Side-chain swaps in a nanobody against an acylphosphatase

The target was an acylphosphatase from Actinomycetota: MEDRTRVHVFVNGDLPQQEFCDAIATKAEEQNVTGWVKALSDGRIEAVLEGPRDEVYRVVGLCRAGPKGAKVDGVQVDREPPKNEKTFKKKK

The starting nanobody, numbered sequentially along its chain, was: QLQLVESGGGLVQAGGSMRLSCAASRNLFFYPTGWHRQAPGKQRELVAKIDDGRTDYADSVKGRFTISRDNTKNTVYLQMNSLKVEDTAVYYCAAGVVTNEWDYWGQGTQVTVSS

Co-folded model of the target and the binder:
Amino acid sequence: MEDRTRVHVFVNGDLPQQEFCDAIATKAEEQNVTGWVKALSDGRIEAVLEGPRDEVYRVVGLCRAGPKGAKVDGVQVDREPPKNEKTFKKKK
Amino acid sequence: QLQLVESGGGLVQAGGSMRLSCAASRNLFFYPTGWHRQAPGKQRELVAKIDDGRTDYADSVKGRFTISRDNTKNTVYLQMNSLKVEDTAVYYCAAGVVTNEWDYWGQGTQVTVSS
Repeated sequence: MEDRTRVHVFVNGDLPQQEFCDAIATKAEEQNVTGWVKALSDGRIEAVLEGPRDEVYRVVGLCRAGPKGAKVDGVQVDREPPKNEKTFKKKK
Repeated sequence: QLQLVESGGGLVQAGGSMRLSCAASRNLFFYPTGWHRQAPGKQRELVAKIDDGRTDYADSVKGRFTISRDNTKNTVYLQMNSLKVEDTAVYYCAAGVVTNEWDYWGQGTQVTVSS
């Protein structure tokens, strides 16, 4: 039985937040990863990523590398129990 | 399906040096990687970690061990200097995406430091 993976991610650095959220959402949709991404008022990016392990890890990889123009200083990744997310959304 | 293979272990006299290599089957670019060791009868312990150029070391090896990564070769290294008998252990390369968790492990390489 294949286990679904859910991770909660925080990205800190010098981040173009809108472009970062767009890149995460695009990658998540390409990989059939569900969850959400949000630009935080303190400048960080917060995301929840759920799906098959390898696909989720590819999206985390984008978070670590960052899109053009981003300087990622750190990424915190915590495992959570899956919640059967159905879609991927950019949150306000 | 990331696969990790350690090499470079063996027998060395105390005070000597040795370099371990960890070859990865895929790009390690977005994987934090670390070296762990396990001496007989002891728990496995993290010795050194590298994450996007940032390194961290166990107190027992600071100043003597250096972790590094060559992304062009998908290889992580552990340079071990001023080796002590207490450094004798099986050394494991590991990688993981979740903070403080290690999802992928090599089979280990034995390091034996003789007096």

All structures and changes in binding described here were predicted, not measured.

The first mutant was F29Q, in CDR1, where the binder's Phe29 rested against target Ala65. Computed binding stayed about level, and the start remained the parent sequence. Gln29 held no lasting contact, while binder Tyr104 gained a hydrogen bond to target Asp54. Either the ring contributed little or the new bond made up for it.

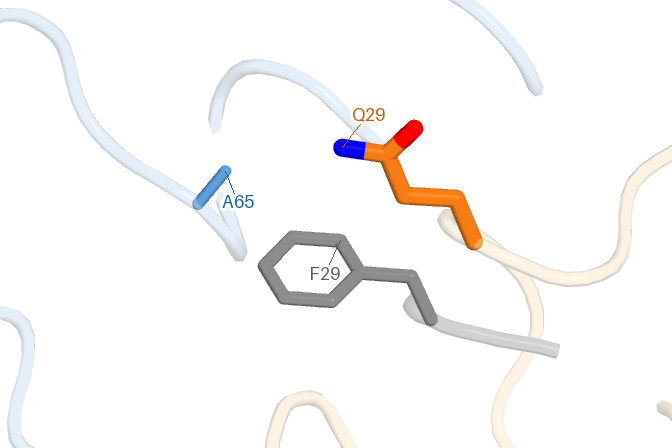
F29Q beside target Ala65, with the old side chain in gray, the new one in orange and target residues in blue. Throughout, dashed lines are the polar contacts of just the one model drawn; the description keeps to bonds found in a majority of the models.

R54G/V97E/E101A changed CDR2 and CDR3. Binder Arg54 had grazed target Asp73, and Glu101 had formed a salt bridge with target Arg79. Val97 had lain against target Tyr57 and Val60, with a backbone hydrogen bond to Arg64. Computed binding went down. The mutant could not be placed reliably, but a charge on a hydrophobic patch and a missing salt bridge were both plausible costs.

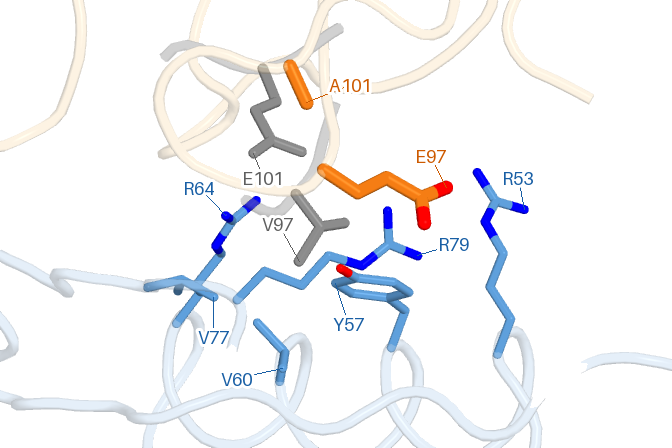
V97E/E101A with target Tyr57, Val60, Arg64 and Arg79.

T99N replaced a CDR3 threonine that sat against target Gln76 and hydrogen-bonded to the backbone of target Val77 through both its own backbone and its hydroxyl. This single swap sent computed binding down. No dependable complex emerged. Threonine's branched side chain favors an extended backbone, and asparagine probably could not reproduce that fit along the target strand.

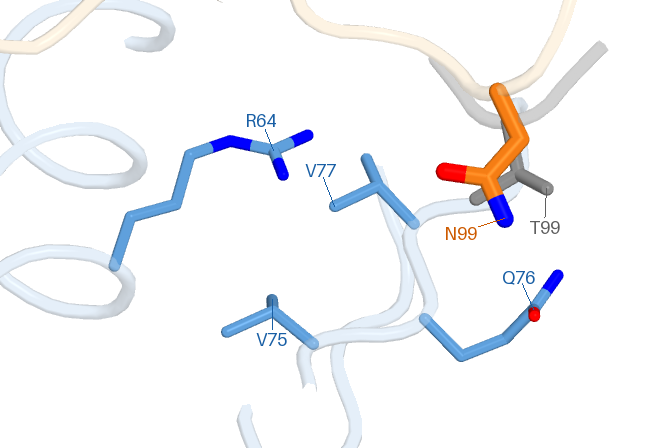
T99N with target Val75, Gln76 and Val77.

V98I/T99F altered the same threonine and its neighbor Val98, which had nestled against target Val77, Asp78 and Arg79. Computed binding went down, and the binding geometry was uncertain. Phenylalanine had no hydroxyl to offer the target backbone, although the larger isoleucine may also have mattered.

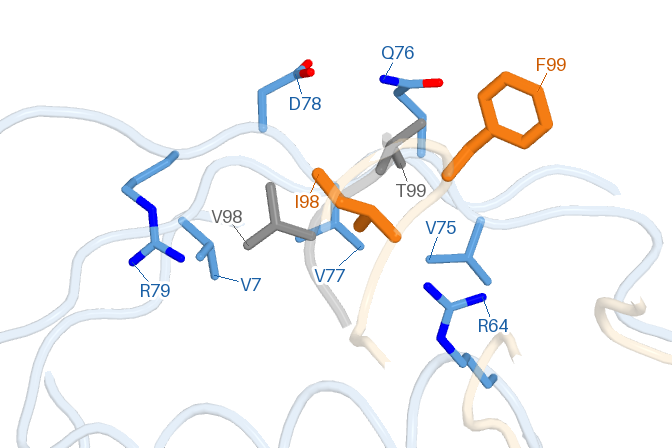
V98I/T99F laid onto the parent's pose, with target Gln76, Val77, Asp78 and Arg79.

F30I/V98I/T99A combined swaps at those two strand-facing positions with one at CDR1 Phe30, which had leaned on target Gly61. The result was a drop in computed binding, with no trustworthy structure. Removal of the Thr99 hydroxyl was again a suspect, but the three swaps could not be separated.

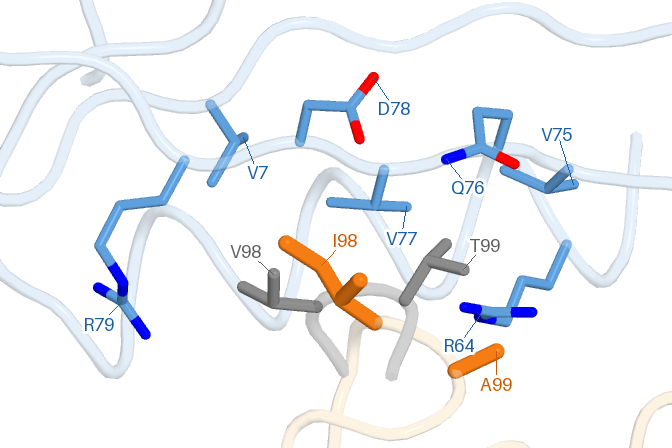
V98I/T99A laid onto the parent's pose, near target Gln76, Val77, Asp78 and Arg79.

F30I was then made alone, replacing the ring over target Gly61. Computed binding went up, and this mutant became the parent sequence. Ile30 touched the same glycine, so the contacts did not explain the gain. Glycine leaves a shallow spot on a helix, which isoleucine may have fitted better. The preceding loss now pointed to V98I, T99A or both.

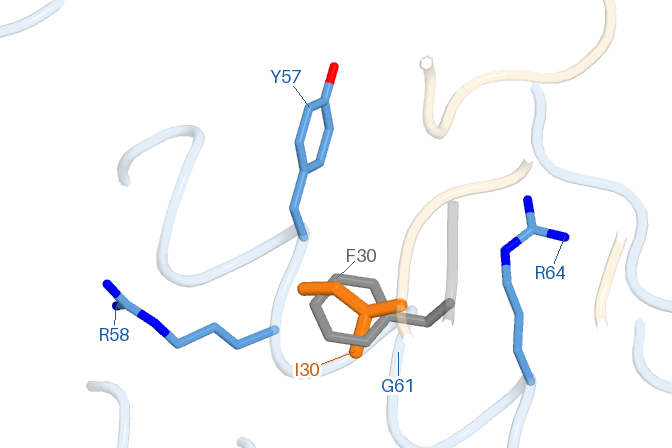
F30I with target Tyr57, Arg58, Gly61 and Arg64.

In P32E/V98W, the binder gave up a CDR1 proline lying against target Arg64 and the valine beside target Val77, Asp78 and Arg79. Computed binding went down sharply. The model settled on no clear arrangement. Although glutamate could in principle pair with arginine, it may have disturbed the loop, or tryptophan may have been too bulky against the strand.

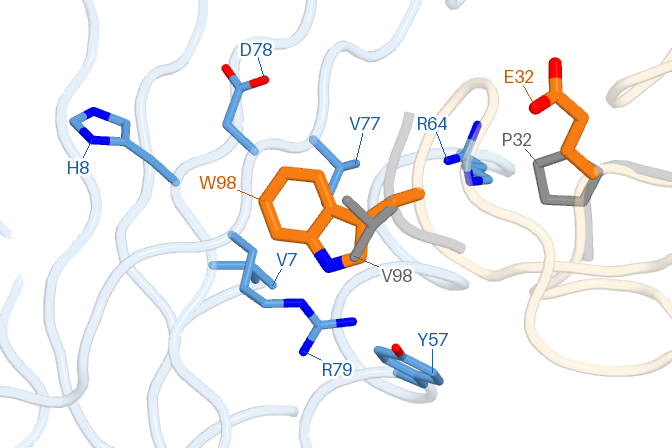
P32E/V98W laid onto the parent's pose, with target Tyr57, Arg64, Val77 and Arg79.

V98F/T99A/N100D changed three consecutive CDR3 residues. Val98 and Thr99 had lined the target strand around Val77, whereas Asn100 had no regular partner. Computed binding fell a long way, leaving the complex ill-defined. Added bulk at 98 and the lost hydroxyl at 99 were likely causes, with the effect of the new charge unknown.

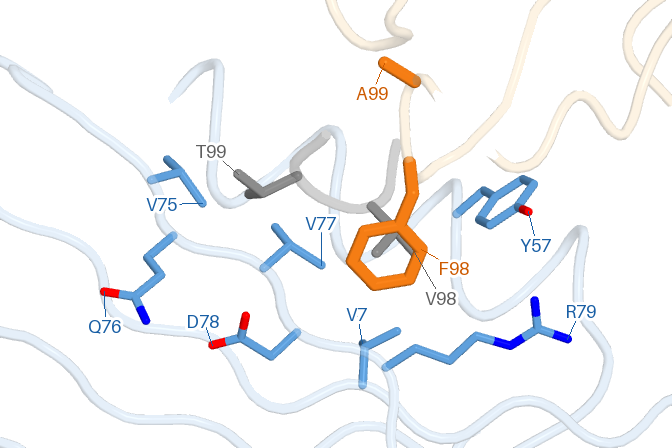
V98F/T99A with target Val7, Tyr57, Gln76 and Val77.

D51K/V98I/Y104G came next. Besides Val98 on the strand, it replaced CDR2 Asp51, salt-bridged to target Arg64, and CDR3 Tyr104, hydrogen-bonded in this parent to target Arg53. Computed binding went far down. New contacts could not be read with confidence. Lysine would have set a positive charge near an arginine, and glycine may have loosened CDR3.

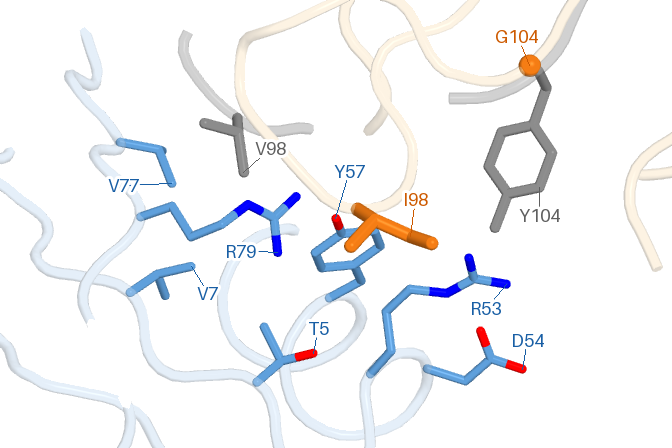
V98I/Y104G laid onto the parent's pose, with target Arg53, Asp54, Tyr57 and Val77.

F29V/V97I exchanged hydrophobic residues facing the target helix, where Phe29 had met target Ala65 and Val97 had met target Tyr57 and Val60. Computed binding went down, and the nanobody's position was unresolved. Since Phe29 had been replaced before without cost, crowding from the extra carbon at 97 seemed the likelier cause.

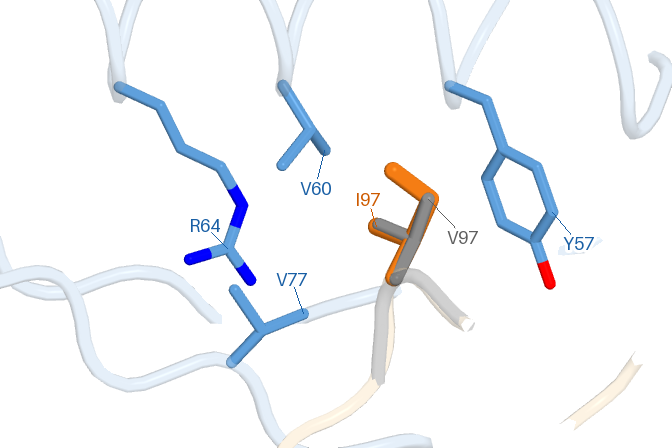
V97I with target Tyr57, Val60, Arg64 and Val77.

I30A/Y104E shortened the side chain on target Gly61 and replaced the tyrosine bonded to target Arg53. Computed binding was essentially unchanged, so the parent sequence was kept. Ala30 made a backbone hydrogen bond to target Arg64, and Glu104 formed a salt bridge with target Arg53 but lay near the like-charged Asp54. Binder Asp103 gained contacts with target Arg53 and Tyr57, while CDR2 lost its salt bridge to target Arg64 and its contacts with Val72 and Asp73. Gains and losses apparently cancelled.

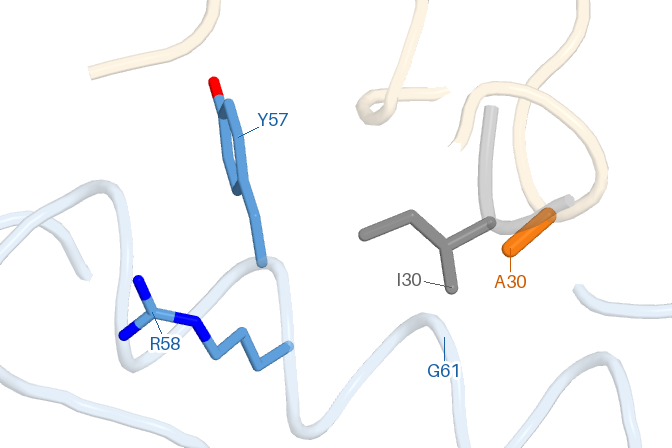
I30A with target Tyr57, Arg58 and Gly61.

I30V/R54N/E101Y affected all three loops. Ile30 had covered target Gly61, and Glu101 had paired with target Arg79. Binder Arg54, though close to the positive target Arg64, had touched target Asp73 and bonded to the backbone of Val72. Computed binding dropped steeply, with no credible model of the complex. This was the second losing mutant to remove Glu101, which suggested a role for its salt bridge without isolating it.

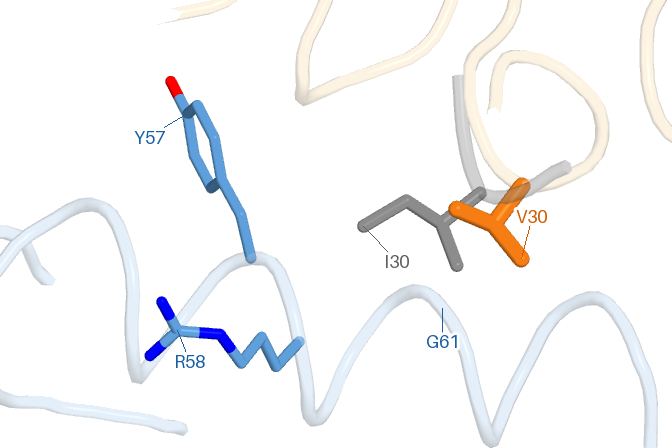
I30V laid onto the parent's pose, with target Tyr57, Arg58 and Gly61.

D51E/D103Y replaced two binder aspartates, the first paired with target Arg64 and the second hydrogen-bonded to target Tyr57. Computed binding went down. Glu51 only brushed Arg64, Tyr103 lay against target Arg53 and Tyr57, and binder Arg54 lost its bond to target Val72. The longer acid may have fitted CDR2 poorly despite keeping the charge, though the tyrosine could have shared the blame.

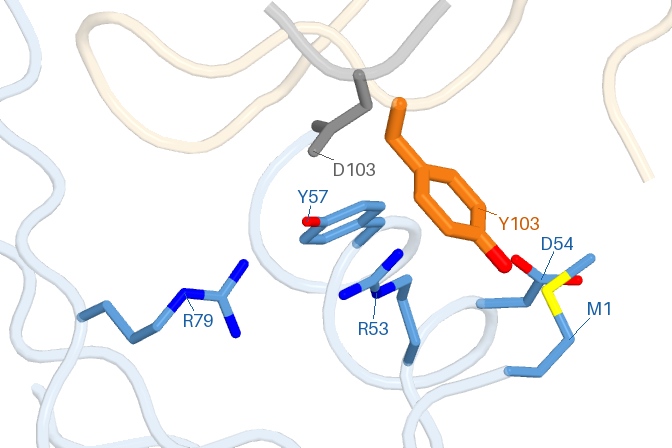
D103Y with target Arg53, Asp54, Tyr57 and Arg79.

R54E/V98L/D103P changed the arginine at target Val72 and Asp73, the valine at target Val77, and the aspartate bonded to target Tyr57. A large fall in computed binding followed, and the interface could not be modelled reliably. Repulsion from target Asp73, a poorly fitting leucine and a proline constraining CDR3 were all possible reasons.

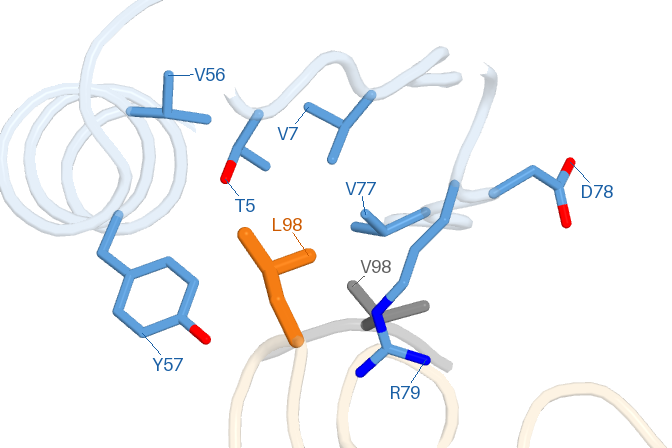
V98L with target Val7, Tyr57, Val77 and Arg79.

D52Y/G53R enlarged two CDR2 residues. Asp52 had only skimmed target Arg64 and Ala65, and Gly53 had no persistent contact. Computed binding went up greatly, making this the parent sequence. Tyr52 hydrogen-bonded to the backbone of target Arg64 and spread across that residue and the strand from Val72 to Val75, while binder Arg53 found no stable partner. Ile30 also reached target Ala65, binder Arg26 no longer sat near the like-charged target Arg58, and binder Arg54 let go of target Val72 and Asp73. The tyrosine spanning helix and strand was a likely contributor, but neither swap was tested alone.

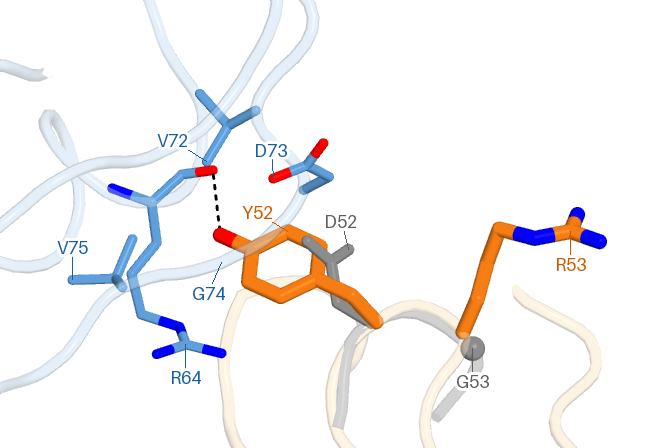
D52Y/G53R, with the old binder laid onto the new pose, near target Arg64 and Val72 to Val75.

F29Q/P32Q/Y52G removed that tyrosine, along with Phe29, by now only grazing target Ala65, and Pro32, which rested on target Arg64. Computed binding went up, and all three swaps entered the parent sequence. Gln29 settled on Ala65, while Gln32 and Gly52 made only glancing contacts. Binder Asp51 now lay against target Arg64 and Gly74, with a backbone-to-backbone hydrogen bond to the glycine. In this model binder Arg53 formed salt bridges with target Asp14 and Asp73. Ile30 lost its contact with target Ala65, and Asp103 its bond to target Tyr57. A small, flexible glycine may have let CDR2 approach the strand more closely, although the CDR1 swaps could also have helped.

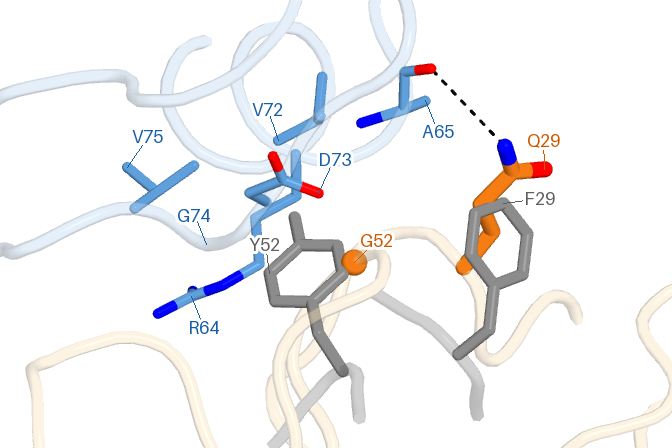
F29Q/Y52G with target Arg64, Ala65 and Val72 to Val75.

Q32E/V97E/V98F replaced Gln32, lightly touching target Arg64, Val97, on target Tyr57 and Val60, and Val98, on target Tyr57, Val77 and Arg79. Computed binding went down heavily. Glu32 formed no salt bridge with Arg64, Glu97 kept its backbone bond but lost Val60, and binder Asp51 no longer lay against Arg64. Phe98 reached further, to target Thr5, Val7 and Val56, yet the wider contact did not rescue the mutant. A partly buried charge at 97 or crowding at 98 probably outweighed it.

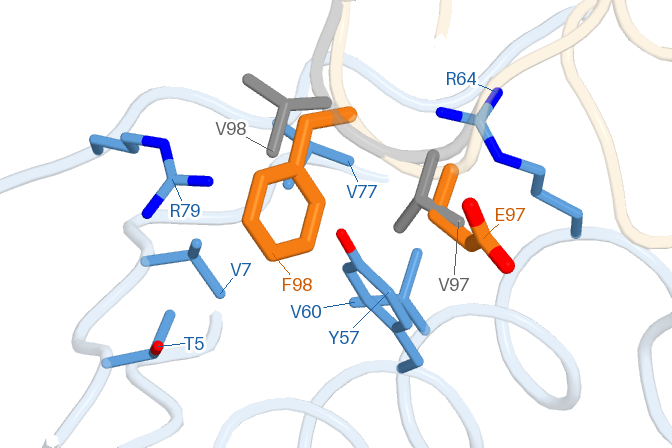
V97E/V98F with target Thr5, Val7, Tyr57, Val60 and Val77.

D103E lengthened a CDR3 aspartate that in this parent only brushed target Tyr57. Computed binding held about steady, and the swap was not kept. Glu103 made faint contact with target Arg53 and Tyr57, consistent with a position at the rim of the interface.

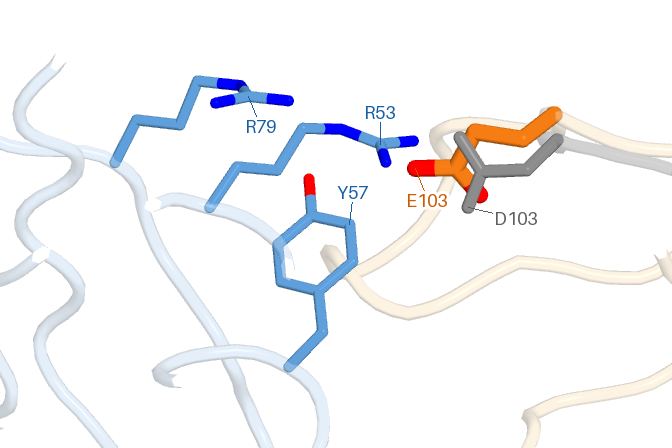
D103E with target Arg53, Tyr57 and Arg79.

The best design overall carried F29Q/F30I/P32Q/D52G/G53R, and its computed binding was far above that of the start: QLQLVESGGGLVQAGGSMRLSCAASRNLQIYQTGWHRQAPGKQRELVAKIDGRRTDYADSVKGRFTISRDNTKNTVYLQMNSLKVEDTAVYYCAAGVVTNEWDYWGQGTQVTVSS

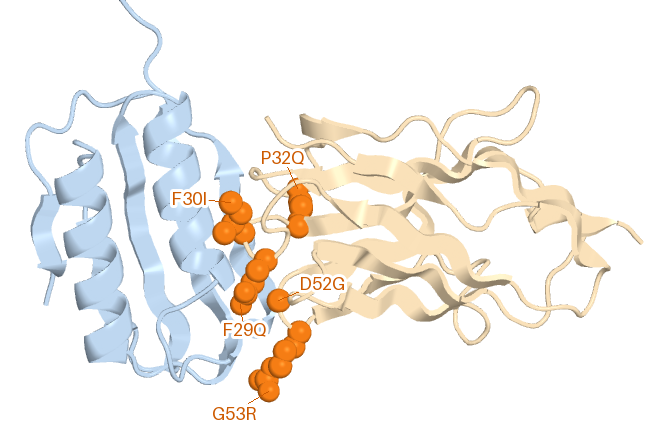
The whole final complex, with the target in pale blue, the binder in pale orange and the side chains that differ from the start as orange spheres.

The predictions favored a binder that held both the target helix from Tyr57 to Ala65 and the strand from Lys71 to Arg79. In CDR3, that meant compact hydrophobic valines at 97, against target Tyr57 and Val60, and at 98, against target Tyr57, Val77 and Arg79. It also meant threonine at 99 to hydrogen-bond with the backbone of target Val77, and an acid at 101 facing target Arg79. Of these preferences, only Thr99 was tested by a single swap.

In CDR2, the confidently modelled final interface used Asp51 to pair with target Arg64 and bond to the backbone of Gly74 and Val75. Binder Arg53 paired with target Asp14 and Asp73, lay along Lys71 and made a backbone bond to Val72. Tyrosine and glycine at binder position 52 each appeared in an improved mutant, with glycine in the best. In CDR1, isoleucine at 30 was favored over phenylalanine against target Gly61, while position 29 accepted glutamine.

Computed binding went down in every mutant that enlarged Val97 or Val98, or replaced Asp51, Thr99 or Glu101, and in both that put glutamate at 32. Most of those swaps came with others, so their individual costs remained uncertain, but the predictions favored avoiding them.